Cytidine deaminase and a small helical binder: reading mutations at an interface

The target is cytidine deaminase from Saccharomycetaceae.

Target sequence: MEDSELELLRQGCLAAKDVSYSPYSRYRVGCCILVRDGERVIKVTGANVENASYGGTICAERVAITKAMTTVETRDPSQWVALGIMGDSLQDCISPCGICRQVIREFVNPKTGQVPIVMFNGDGSNYKKVSLEEILPMSFGPESLAL

Starting binder, the first current lead: GSIVYEVLYALKEQVLNNFSDEHIDQAASKFMDMIRIEQEYNELNDEPELTENLVKSMMLSAIRQAARENGLEVDDEVDYVLDDYVEELYEEFQ

Here is the predicted structure of the unmutated complex.
């Protein structure tokens, strides 16, 4: 992953976090997917949208993914370059929850490492980079349904 | 540019007195790279200019990255002290 791509990812996550709707937890999360579109890279951002009924809460990753999949320029997952996620803790780099790891799995091949998952701390001054296989090993995926 | 260094040295006097001149140079360099990359992206993609809040976040991130690389601590008050300078810093990159 290029240094400029990491920076775009950091800035995408920072910007996404600012538009979080999190009145219940007061914990903002931003997500950014970098998608190649010809000669340029596009930032697809999402922030968590909480709901008083917790089952209605949508995590930042799912917001970003649904935006990417419903936008013509970004809906081809083979063109996804990286996925970044950022919470509010300066101390810790945020990890996707188990549900979001499975949602990512629908679109990302866990074994290729082509789409690294970058987990930033709250201002992006620190990060950890992982593959989906590292955080969701031996996972169920679309190929399991190919009969 | 010179406003970036003016802000960083103001912070050094107030809350970053453990930073050396070299650490200030590193933070400035990181911040300018962040600005350059985002401005190039915005121009290429016809996106709006940087926001004041994003510029603040970039400066804080640059400071903390430089501190981490050099084993330095950053006083949590840096956030509040930086607020006094953010508008002037932001205007430089309009």
């Amino acid at each position: 992953m290029e240094d400029s791509e990491l920076e775009l990812l950091r800035q995408g996550c920072l910007a996404a976090k600012d538009v979080s709707y999190s009145p219940y937890s007061r914990y903002r999360v931003g997500c950014c997917i970098l998608v190649r579109d010809g000669e340029r890279v596009i930032k697809v951002t999402g922030a968590n949208v909480e709901n008083a009924s917790y089952g209605g809460t949508i995590c930042a990753e799912r917001v970003a993914i649904t935006k990417a999949m419903t936008t013509v320029e970004t809906r081809d997952p083979s063109q996804w370059v990286a996925l970044g996620i950022m919470g509010d803790s300066l101390q810790d780099c945020i990890s996707p929850c188990g549900i979001c790891r499975q949602v990512i799995r629908e679109f990302v091949n866990p074994k290729t490492g082509q789409v690294p998952i970058v987990m930033f701390n709250g201002d992006g001054s620190n990060y950890k980079k992982v593959s989906l296989e590292e955080i969701l090993p031996m996972s169920f995926g679309p190929e399991s349904l190919a009969l | 540019g010179s406003i970036v260094y003016e802000v960083l040295y103001a912070l050094k006097e107030q809350v970053l007195n453990n930073f050396s001149d070299e650490h200030i140079d590193q933070a400035a360099s990181k911040f300018m790279d962040m600005i350059r990359i985002e401005q190039e992206y915005n121009e290429l993609n016809d996106e709006p200019e940087l926001t004041e809040n994003l510029v603040k976040s970039m400066m804080l991130s640059a400071i903390r990255q430089a501190a981490r690389e050099n084993g330095l601590e950053v006083d949590d008050e840096v956030d509040y002290v930086l607020d006094d300078y953010v508008e002037e810093l932001y205007e430089e990159f309009q």

Nobody has measured binding here; the structures and the effects of every mutation are output from a structure prediction model.

Is the binding of the binder to the target lower or higher after p.Tyr41Phe + p.Ser57Thr? Tyr41 sits in the binder's helix 2 and Ser57 in its helix 3.

Prediction: Lower, by a wide margin. In the current lead, binder Tyr41 rests against the target's Leu8, Ile42 and Lys43, and its side chain hydrogen-bonds to the backbone of Lys43. Ser57 lies against target Leu14. For the variant, the model finds no placement it trusts, so there are no new contacts to compare. Phenylalanine keeps the ring but lacks the hydroxyl, so losing that hydrogen bond may contribute. The starting design remains the current lead.

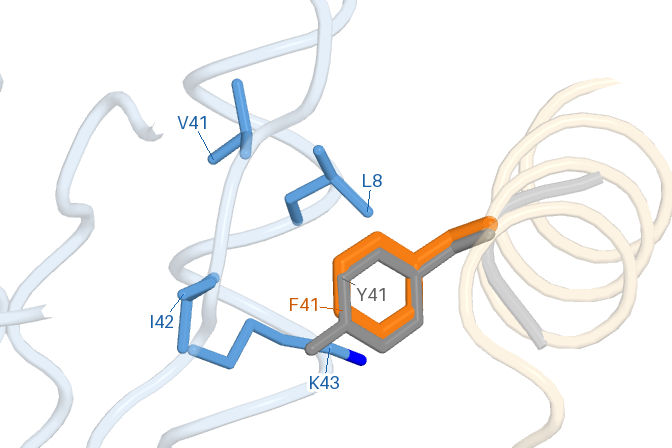
Close-up of p.Tyr41Phe, with the old side chain in gray, the new one in orange and the target's Leu8, Val41, Ile42 and Lys43 in blue. Throughout, dashed lines are the polar contacts of just the one model drawn; some don't hold up in repeat predictions, and the text doesn't count them.

Does p.Met34Ser + p.Glu38Phe disrupt the binder's association with the target? Both positions are in the binder's helix 2.

Prediction: No, association is promoted. Met34 packs against target Glu7; Ser34 instead hydrogen-bonds to Glu7, while its backbone hydrogen-bonds to target Gln11. Glu38 touches Gln11 and forms a salt bridge with target Lys43; Phe38 keeps the Gln11 contact but gives up the salt bridge. Binder Asn45 also gains a hydrogen bond to the backbone of target Val41. A small polar side chain probably suits the charged Glu7 better than methionine does, though the two mutations are not separated. This variant becomes the current lead, carrying Ser34 and Phe38 forward.

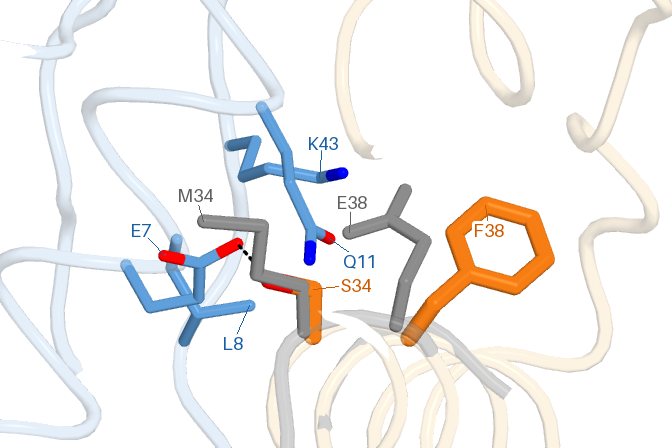
Close-up of p.Met34Ser + p.Glu38Phe beside the target's Glu7, Leu8, Gln11 and Lys43.

Would you be able to tell me whether p.Ser57Asp + p.Arg68Gln damages the interface between this binder and the target? Both positions are in helix 3 of the binder.

Prediction: Yes, binding likely suffers, and severely. Asp57 still rests against target Leu14, as Ser57 does, but now lies close to target Asp18. Arg68 packs against target Asn126, whereas Gln68 only grazes Ser125 and Asn126. Binder Tyr41 also loses its contact with target Ile42. Two negative charges near each other, Asp57 and Asp18, probably repel. The current lead is unchanged.

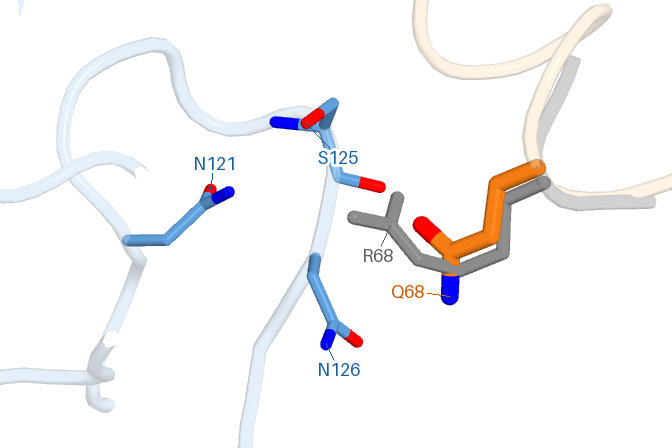
Close-up of p.Arg68Gln beside the target's Asn121, Ser125 and Asn126.

Is predicted binding lower or higher after p.Pro48Glu + p.Asp76Asn? Pro48 is in a binder loop, and Asp76 is in helix 4.

Prediction: Higher. Neither original residue has a steady contact with the target. Glu48 makes slight contact with target Ala15, and Asn76 still has no steady partner. These contacts are too thin to explain the gain, and nothing shows which mutation matters. The variant becomes the current lead, with Glu48 and Asn76 added to Ser34 and Phe38.

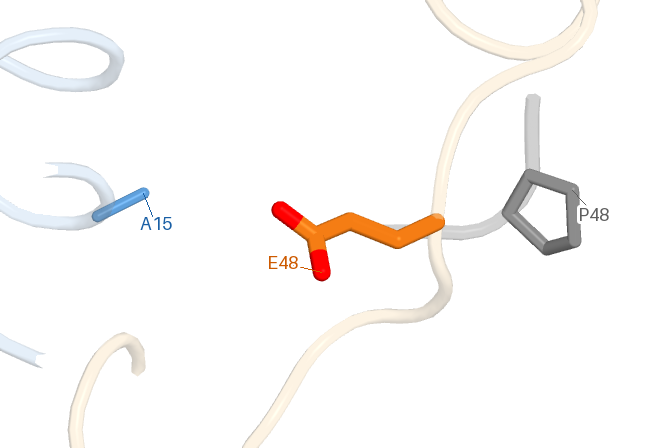
Close-up of p.Pro48Glu beside the target's Ala15.

Does p.Tyr41Trp + p.Glu48Met disrupt the binder's association with the target? The first mutation returns to helix 2, the second to the loop.

Prediction: Yes, association is disrupted. Trp41 stays against target Leu8 and Lys43 but loses Ile42, and its side chain hydrogen-bonds to the backbone of Val41 instead of Lys43. Met48 packs more fully against target Ala15 than Glu48 does. Meanwhile, binder Asn45 loses its hydrogen bond to target Arg40. Tryptophan is aromatic and can hydrogen-bond, but it is bulkier than tyrosine, which may be why the contacts shift. The current lead stays.

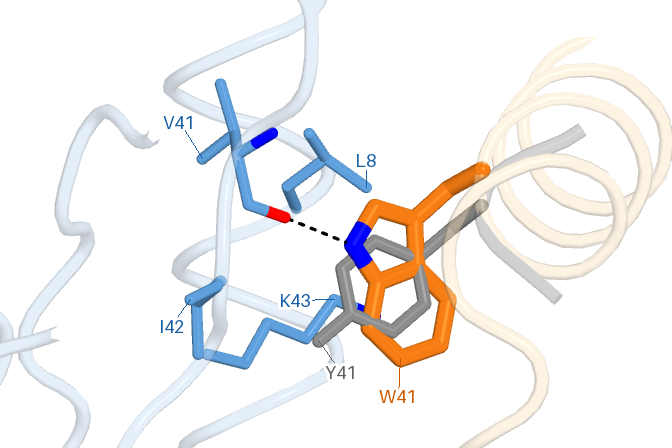
Close-up of p.Tyr41Trp beside the target's Leu8, Val41, Ile42 and Lys43.

Can you tell whether p.Ser34Met + p.Phe38Glu + p.Leu44Glu + p.Ser57Gly damages the interface? The first three positions lie in the binder's helix 2, the last in helix 3.

Prediction: Yes, binding likely suffers. Met34 packs against target Glu7 and keeps the backbone hydrogen bond to Gln11, but the side-chain hydrogen bond to Glu7 is gone. Glu38 touches Gln11 and regains the salt bridge with target Lys43. Residue 44 only brushes target Arg40 before and after. Gly57 has slight contact with Leu14 and Asp123, where Ser57 packs against Leu14. Asn45 loses its hydrogen bond to the Val41 backbone. The regained salt bridge evidently does not offset the other changes, but the variant cannot say which one costs most. The current lead stands.

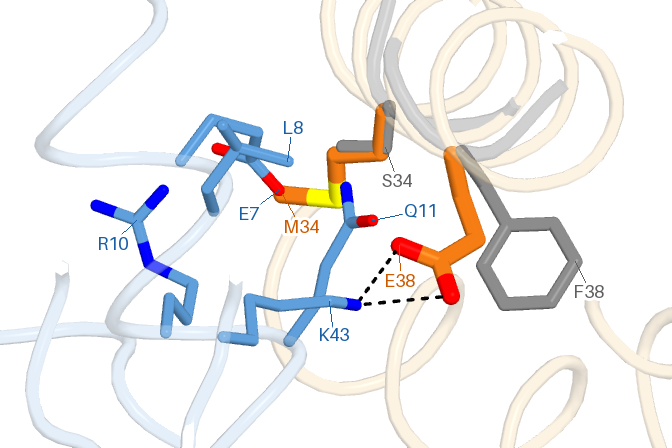
Close-up of p.Ser34Met + p.Phe38Glu beside the target's Glu7, Leu8, Arg10, Gln11 and Lys43.

Is predicted binding lower or higher after p.Leu44Lys + p.Ser61Arg? Leu44 is in helix 2 of the binder and Ser61 in helix 3.

Prediction: Lower. The backbone of Lys44 gains a hydrogen bond to target Arg40. Ser61 loses its side-chain hydrogen bond to the backbone of target Asp123; Arg61 forms a salt bridge with target Glu7 and packs against Arg10, Gly124 and Ser125. Binder Gln65 loses its contact with Ser125. Arg61 also brings a positive charge close to Arg10, which may offset some of what the new salt bridge offers. The current lead is kept.

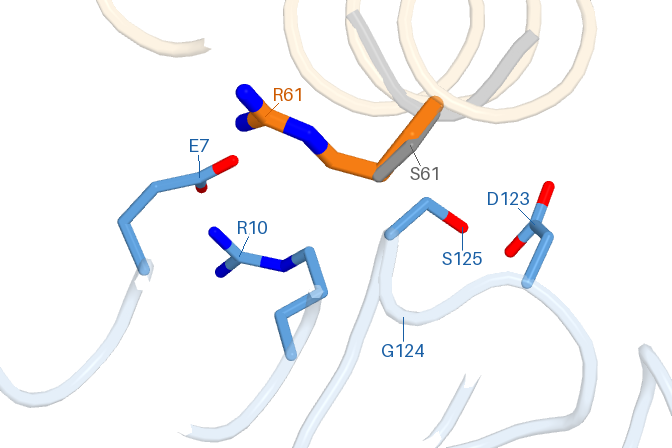
Close-up of p.Ser61Arg beside the target's Glu7, Arg10, Asp123, Gly124 and Ser125.

Does p.Ile37Gln + p.Phe38Tyr + p.Tyr41His + p.Arg68Val disrupt the association? Three positions are in the binder's helix 2; Arg68 is in helix 3.

Prediction: Yes, association is strongly disrupted. In the current lead, Ile37 packs against target Ser4, Glu7 and Leu8, Phe38 against Gln11, and Tyr41 against Leu8, Ile42 and Lys43. Arg68 hydrogen-bonds to the backbone of Ser125 and rests against Asn126. The model offers no dependable placement for the variant, so the new contacts are unknown. Polar glutamine is probably a poor replacement for isoleucine beside Leu8, but four mutations arrive together. The current lead does not change.

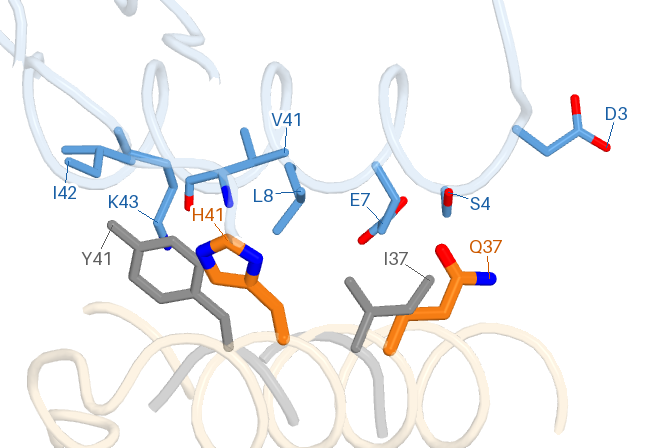
Close-up of p.Tyr41His + p.Ile37Gln beside the target's Asp3, Ser4, Glu7, Leu8, Val41, Ile42 and Lys43.

Would you be able to tell me whether p.Arg64Val + p.Arg68His damages the interface? Both residues are in the binder's helix 3.

Prediction: Yes, binding likely suffers, by a large margin. Arg64 packs against target Leu90 and forms a salt bridge with Asp123; Val64 merely skims Ser125 and Asn126. His68 has no steady contact. Asn45 loses its hydrogen bond to the Val41 backbone, and Gln65 its contact with Ser125. Ser61 exchanges its hydrogen bond to the Asp123 backbone for one to Arg10, while Ser34 packs against Glu7 and Leu54 against Gln11. Uncharged valine cannot pair with Asp123, a likely part of the loss. The current lead remains.

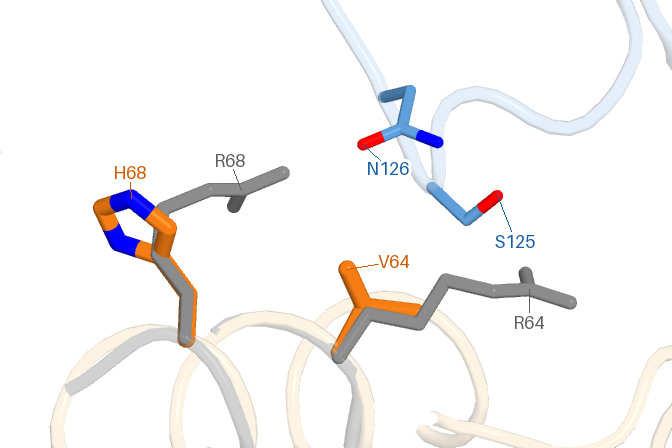
Close-up of p.Arg64Val + p.Arg68His beside the target's Ser125 and Asn126, with the old binder laid onto the new pose.

Is predicted binding lower or higher after p.Tyr41Pro + p.Leu44Met, both in the binder's helix 2?

Prediction: Lower, by a wide margin. Pro41 has no steady contact, so everything Tyr41 does against target Leu8, Ile42 and Lys43 disappears. Met44 packs against Lys43, where Leu44 only touches Arg40 lightly. Asn45 loses its hydrogen bonds to Arg40 and to the Val41 backbone. Proline has no aromatic ring or hydroxyl and fits poorly inside a helix, which probably explains much of the drop. The current lead is retained.

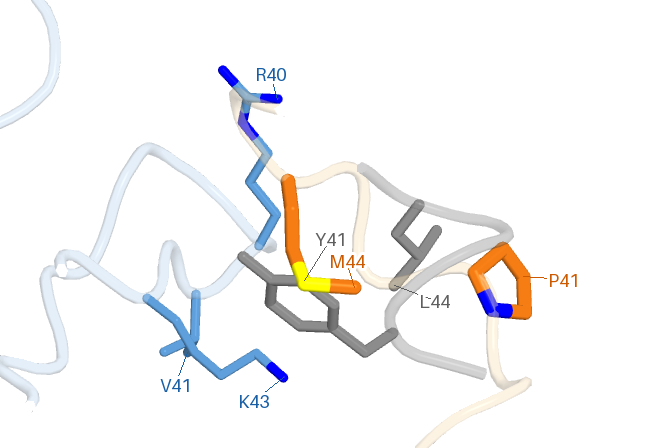
Close-up of p.Tyr41Pro + p.Leu44Met beside the target's Arg40, Val41 and Lys43, with the old binder laid onto the new pose.

Does p.Phe38Thr + p.Asn53Met + p.Ser57Asp + p.Arg68His disrupt the binder's association with the target? Phe38 is in helix 2; the others are in helix 3.

Prediction: Yes, association is greatly disrupted. Thr38 has only slight contact with target Gln11, where Phe38 packs. Met53 improves on a faint touch by packing against target Asp18. Asp57 loses Leu14 and sits near Asp18. His68 hydrogen-bonds to and packs against Asn126, but Arg68's hydrogen bond to the Ser125 backbone is gone. Ser34 gains packing against Glu7 yet loses its backbone hydrogen bond to Gln11, and Leu54 leaves Leu14. Repulsion between Asp57 and Asp18 is a plausible contributor, not an isolated cause. The current lead carries on.

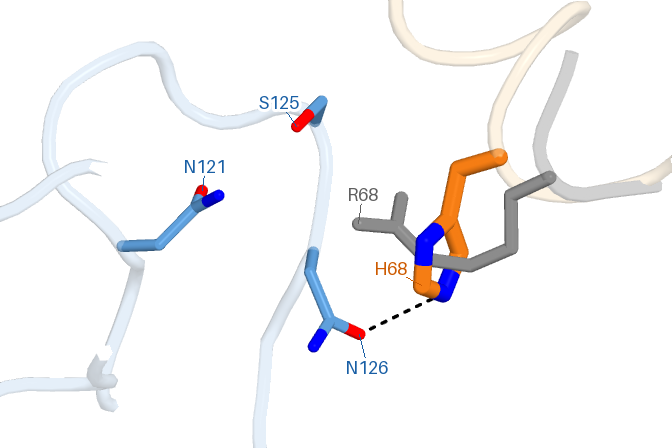
Close-up of p.Arg68His beside the target's Asn121, Ser125 and Asn126.

Can you tell whether p.Ser34Thr + p.Asn45Arg damages the interface? Ser34 is in helix 2 of the binder, and Asn45 is in a loop.

Prediction: Yes, binding likely suffers badly. Thr34 keeps both of Ser34's hydrogen bonds, to Glu7 and through its backbone to Gln11, and also packs against those two residues. Asn45 hydrogen-bonds to target Arg40 and to the Val41 backbone; Arg45 loses both, packs against Ile42 and lies close to Arg40. Putting one positive charge near another is the likelier problem, since the contacts at position 34 hold up. The current lead stays in place.

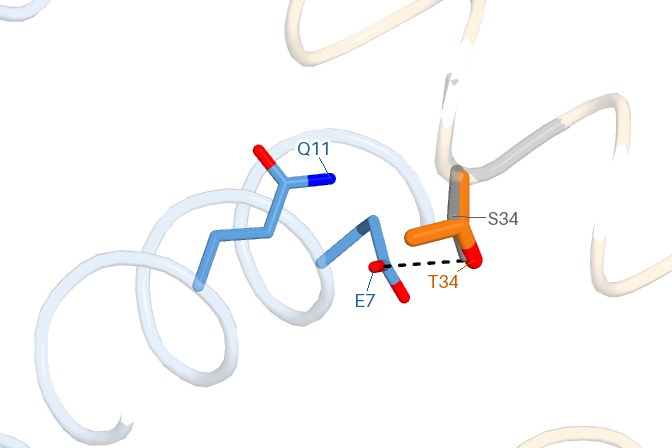
Close-up of p.Ser34Thr beside the target's Glu7 and Gln11.

Is predicted binding lower or higher after p.Ile37Thr + p.Ser57Pro? These positions are in the binder's helices 2 and 3.

Prediction: Lower. Thr37 still packs against target Glu7 and Leu8 but no longer reaches Ser4. Pro57 keeps the Leu14 contact, and Ser61 gains a hydrogen bond to the backbone of Ser125. Threonine is smaller and more polar than isoleucine, so it probably covers this patch less well; any effect of Pro57 remains unseparated. The current lead holds.

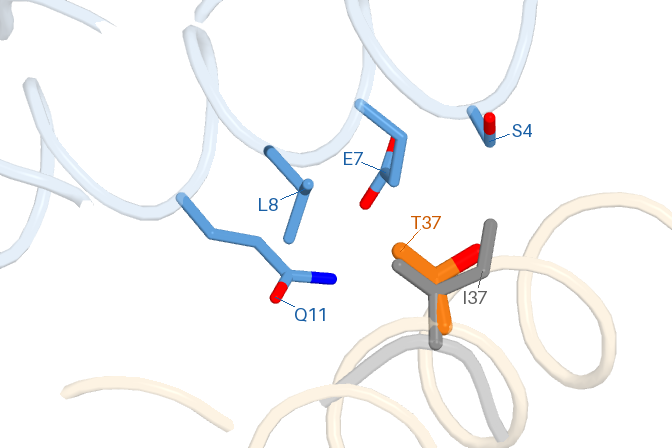
Close-up of p.Ile37Thr beside the target's Ser4, Glu7, Leu8 and Gln11.

Does p.Phe38Glu + p.Leu44Glu, both in the binder's helix 2, disrupt the association?

Prediction: Yes, association is disrupted. Glu38 forms a salt bridge with target Lys43 but gives up Phe38's packing against Gln11. Glu44, like Leu44, makes only faint contact with Arg40. Asn45 loses its hydrogen bond to the Val41 backbone. One salt bridge apparently does not make up for the losses around it. The current lead is unaltered.

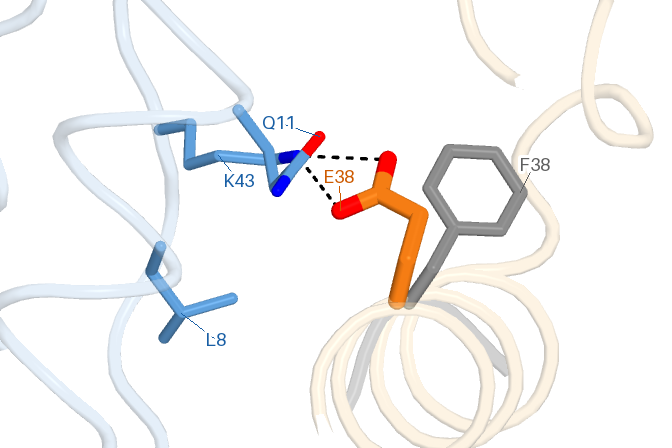
Close-up of p.Phe38Glu beside the target's Leu8, Gln11 and Lys43.

Would you be able to tell me whether p.Asn42Gln + p.Leu44Gln + p.Ser57Gly + p.Gln65Arg damages the interface? The first two positions are in the binder's helix 2, the others in helix 3.

Prediction: No, it likely benefits binding. Residue 42 has no steady contact before or after. Gln44 packs against target Arg40, and its backbone hydrogen-bonds there. Gly57 trades packing against Leu14 for light contact with Leu14 and Asp123. Arg65 keeps Gln65's contact with Ser125 and adds packing against Arg10, despite the like charge. Asn53 now packs against Asp18 and Leu54 against Gln11, while Phe38 loses Gln11. The added contacts may outweigh the losses, but no single mutation can take the credit. This variant becomes the current lead, so Gln42, Gln44, Gly57 and Arg65 carry forward.

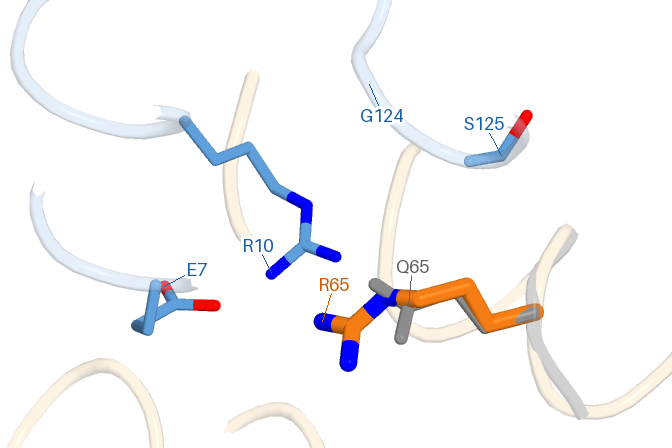
Close-up of p.Gln65Arg beside the target's Glu7, Arg10, Gly124 and Ser125.

Is predicted binding lower or higher after p.Gly57Val + p.Ser61Asn + p.Arg64Leu + p.Arg65Gln, all in the binder's helix 3?

Prediction: Lower, by a wide margin. In the current lead, Gly57 lightly touches Leu14 and Asp123, Ser61 hydrogen-bonds to the Asp123 backbone, Arg64 packs against Leu90 and pairs with Asp123, and Arg65 packs against Arg10 and Ser125. The model cannot place the variant reliably, so its contacts are unknown. Leucine has no charge to pair with Asp123, a probable part of the loss. The current lead stays.

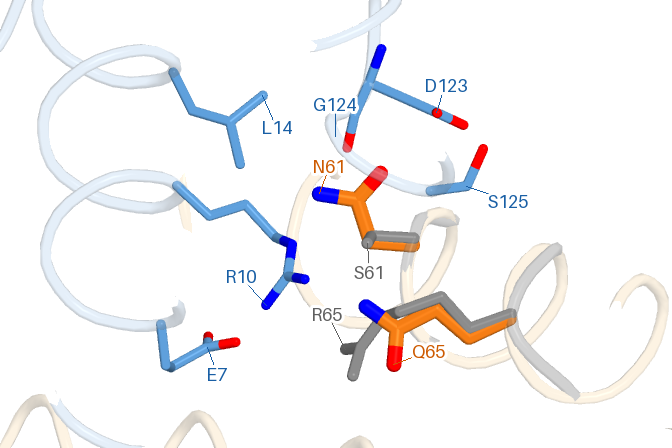
Close-up of p.Arg65Gln + p.Ser61Asn beside the target's Glu7, Arg10, Leu14, Asp123, Gly124 and Ser125, with the variant laid onto the earlier design's pose.

Does p.Ile37Gln + p.Ser61Leu disrupt the binder's association with the target? Ile37 is in helix 2 and Ser61 in helix 3.

Prediction: Yes, association is severely disrupted. Ile37 packs against Ser4, Glu7 and Leu8, and Ser61 hydrogen-bonds to the Asp123 backbone. Again the model reaches no reliable placement. Leucine's side chain cannot form the hydrogen bond that serine's does, which may matter alongside the change at Ile37. The current lead is not replaced.

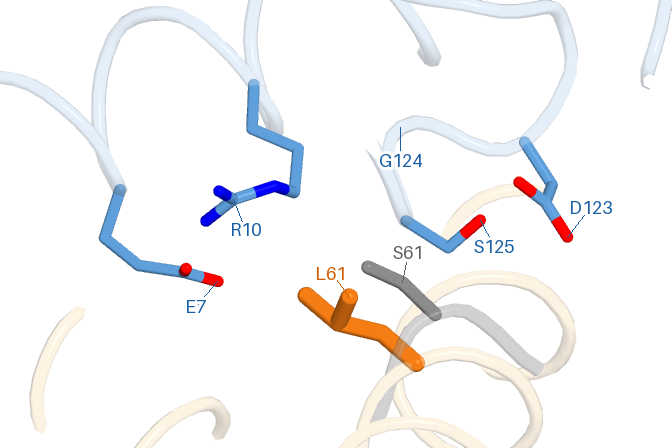
Close-up of p.Ser61Leu beside the target's Glu7, Arg10, Asp123, Gly124 and Ser125.

The best design overall is therefore the variant that introduced Gln42, Gln44, Gly57 and Arg65, on top of Ser34, Phe38, Glu48 and Asn76. Its binding is predicted to be far better than the starting design's.

Final binder: GSIVYEVLYALKEQVLNNFSDEHIDQAASKFMDSIRIFQEYQEQNDEEELTENLVKGMMLSAIRRAARENGLEVDNEVDYVLDDYVEELYEEFQ

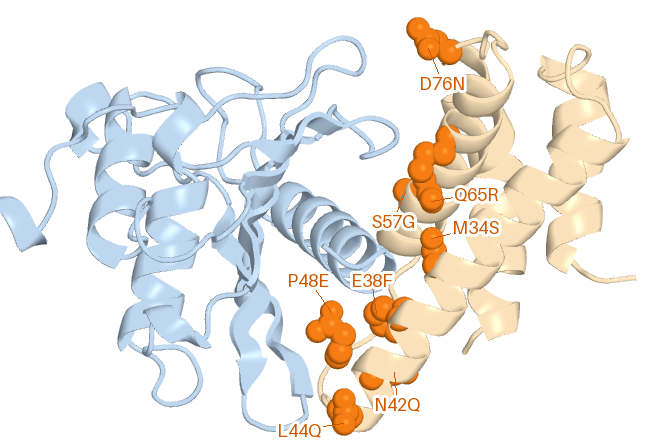
The whole final complex, with the target in pale blue, the binder in pale orange and the side chains that differ from the start as orange spheres.

What does this target want from a binder? Every variant changes at least two residues, so these lessons are what the predictions favor, not isolated effects. On helix 2, they favor isoleucine at 37, against Ser4, Glu7 and Leu8; glutamine and threonine there appear only in weaker variants. They favor tyrosine at 41, which combines an aromatic ring with a hydrogen bond to the Lys43 backbone; phenylalanine, tryptophan, histidine and proline all accompany losses. Small, polar Ser34 suits Glu7 and Gln11. Phe38 is favored over glutamate, even though glutamate can pair with Lys43, but its own contact with Gln11 is absent from the final design. Gln44 adds contact with Arg40.

In the loop, Asn45 supplies hydrogen bonds to Arg40 and the Val41 backbone, and an arginine there is best avoided. Glu48 pairs with Lys43 in the final model.

On helix 3, the predictions favor a small, uncharged residue at 57 and warn against aspartate near Asp18. Serine at 61 suits the Asp123 backbone better than the larger side chains tried. Arg64 offers the charge Asp123 calls for, and Arg68 reaches Asn126; replacements at either position appear only in much weaker variants. Arg65 is a useful caution: it sits near the like-charged Arg10 in the best design, so a charge rule should be weighed against the other contacts a residue makes.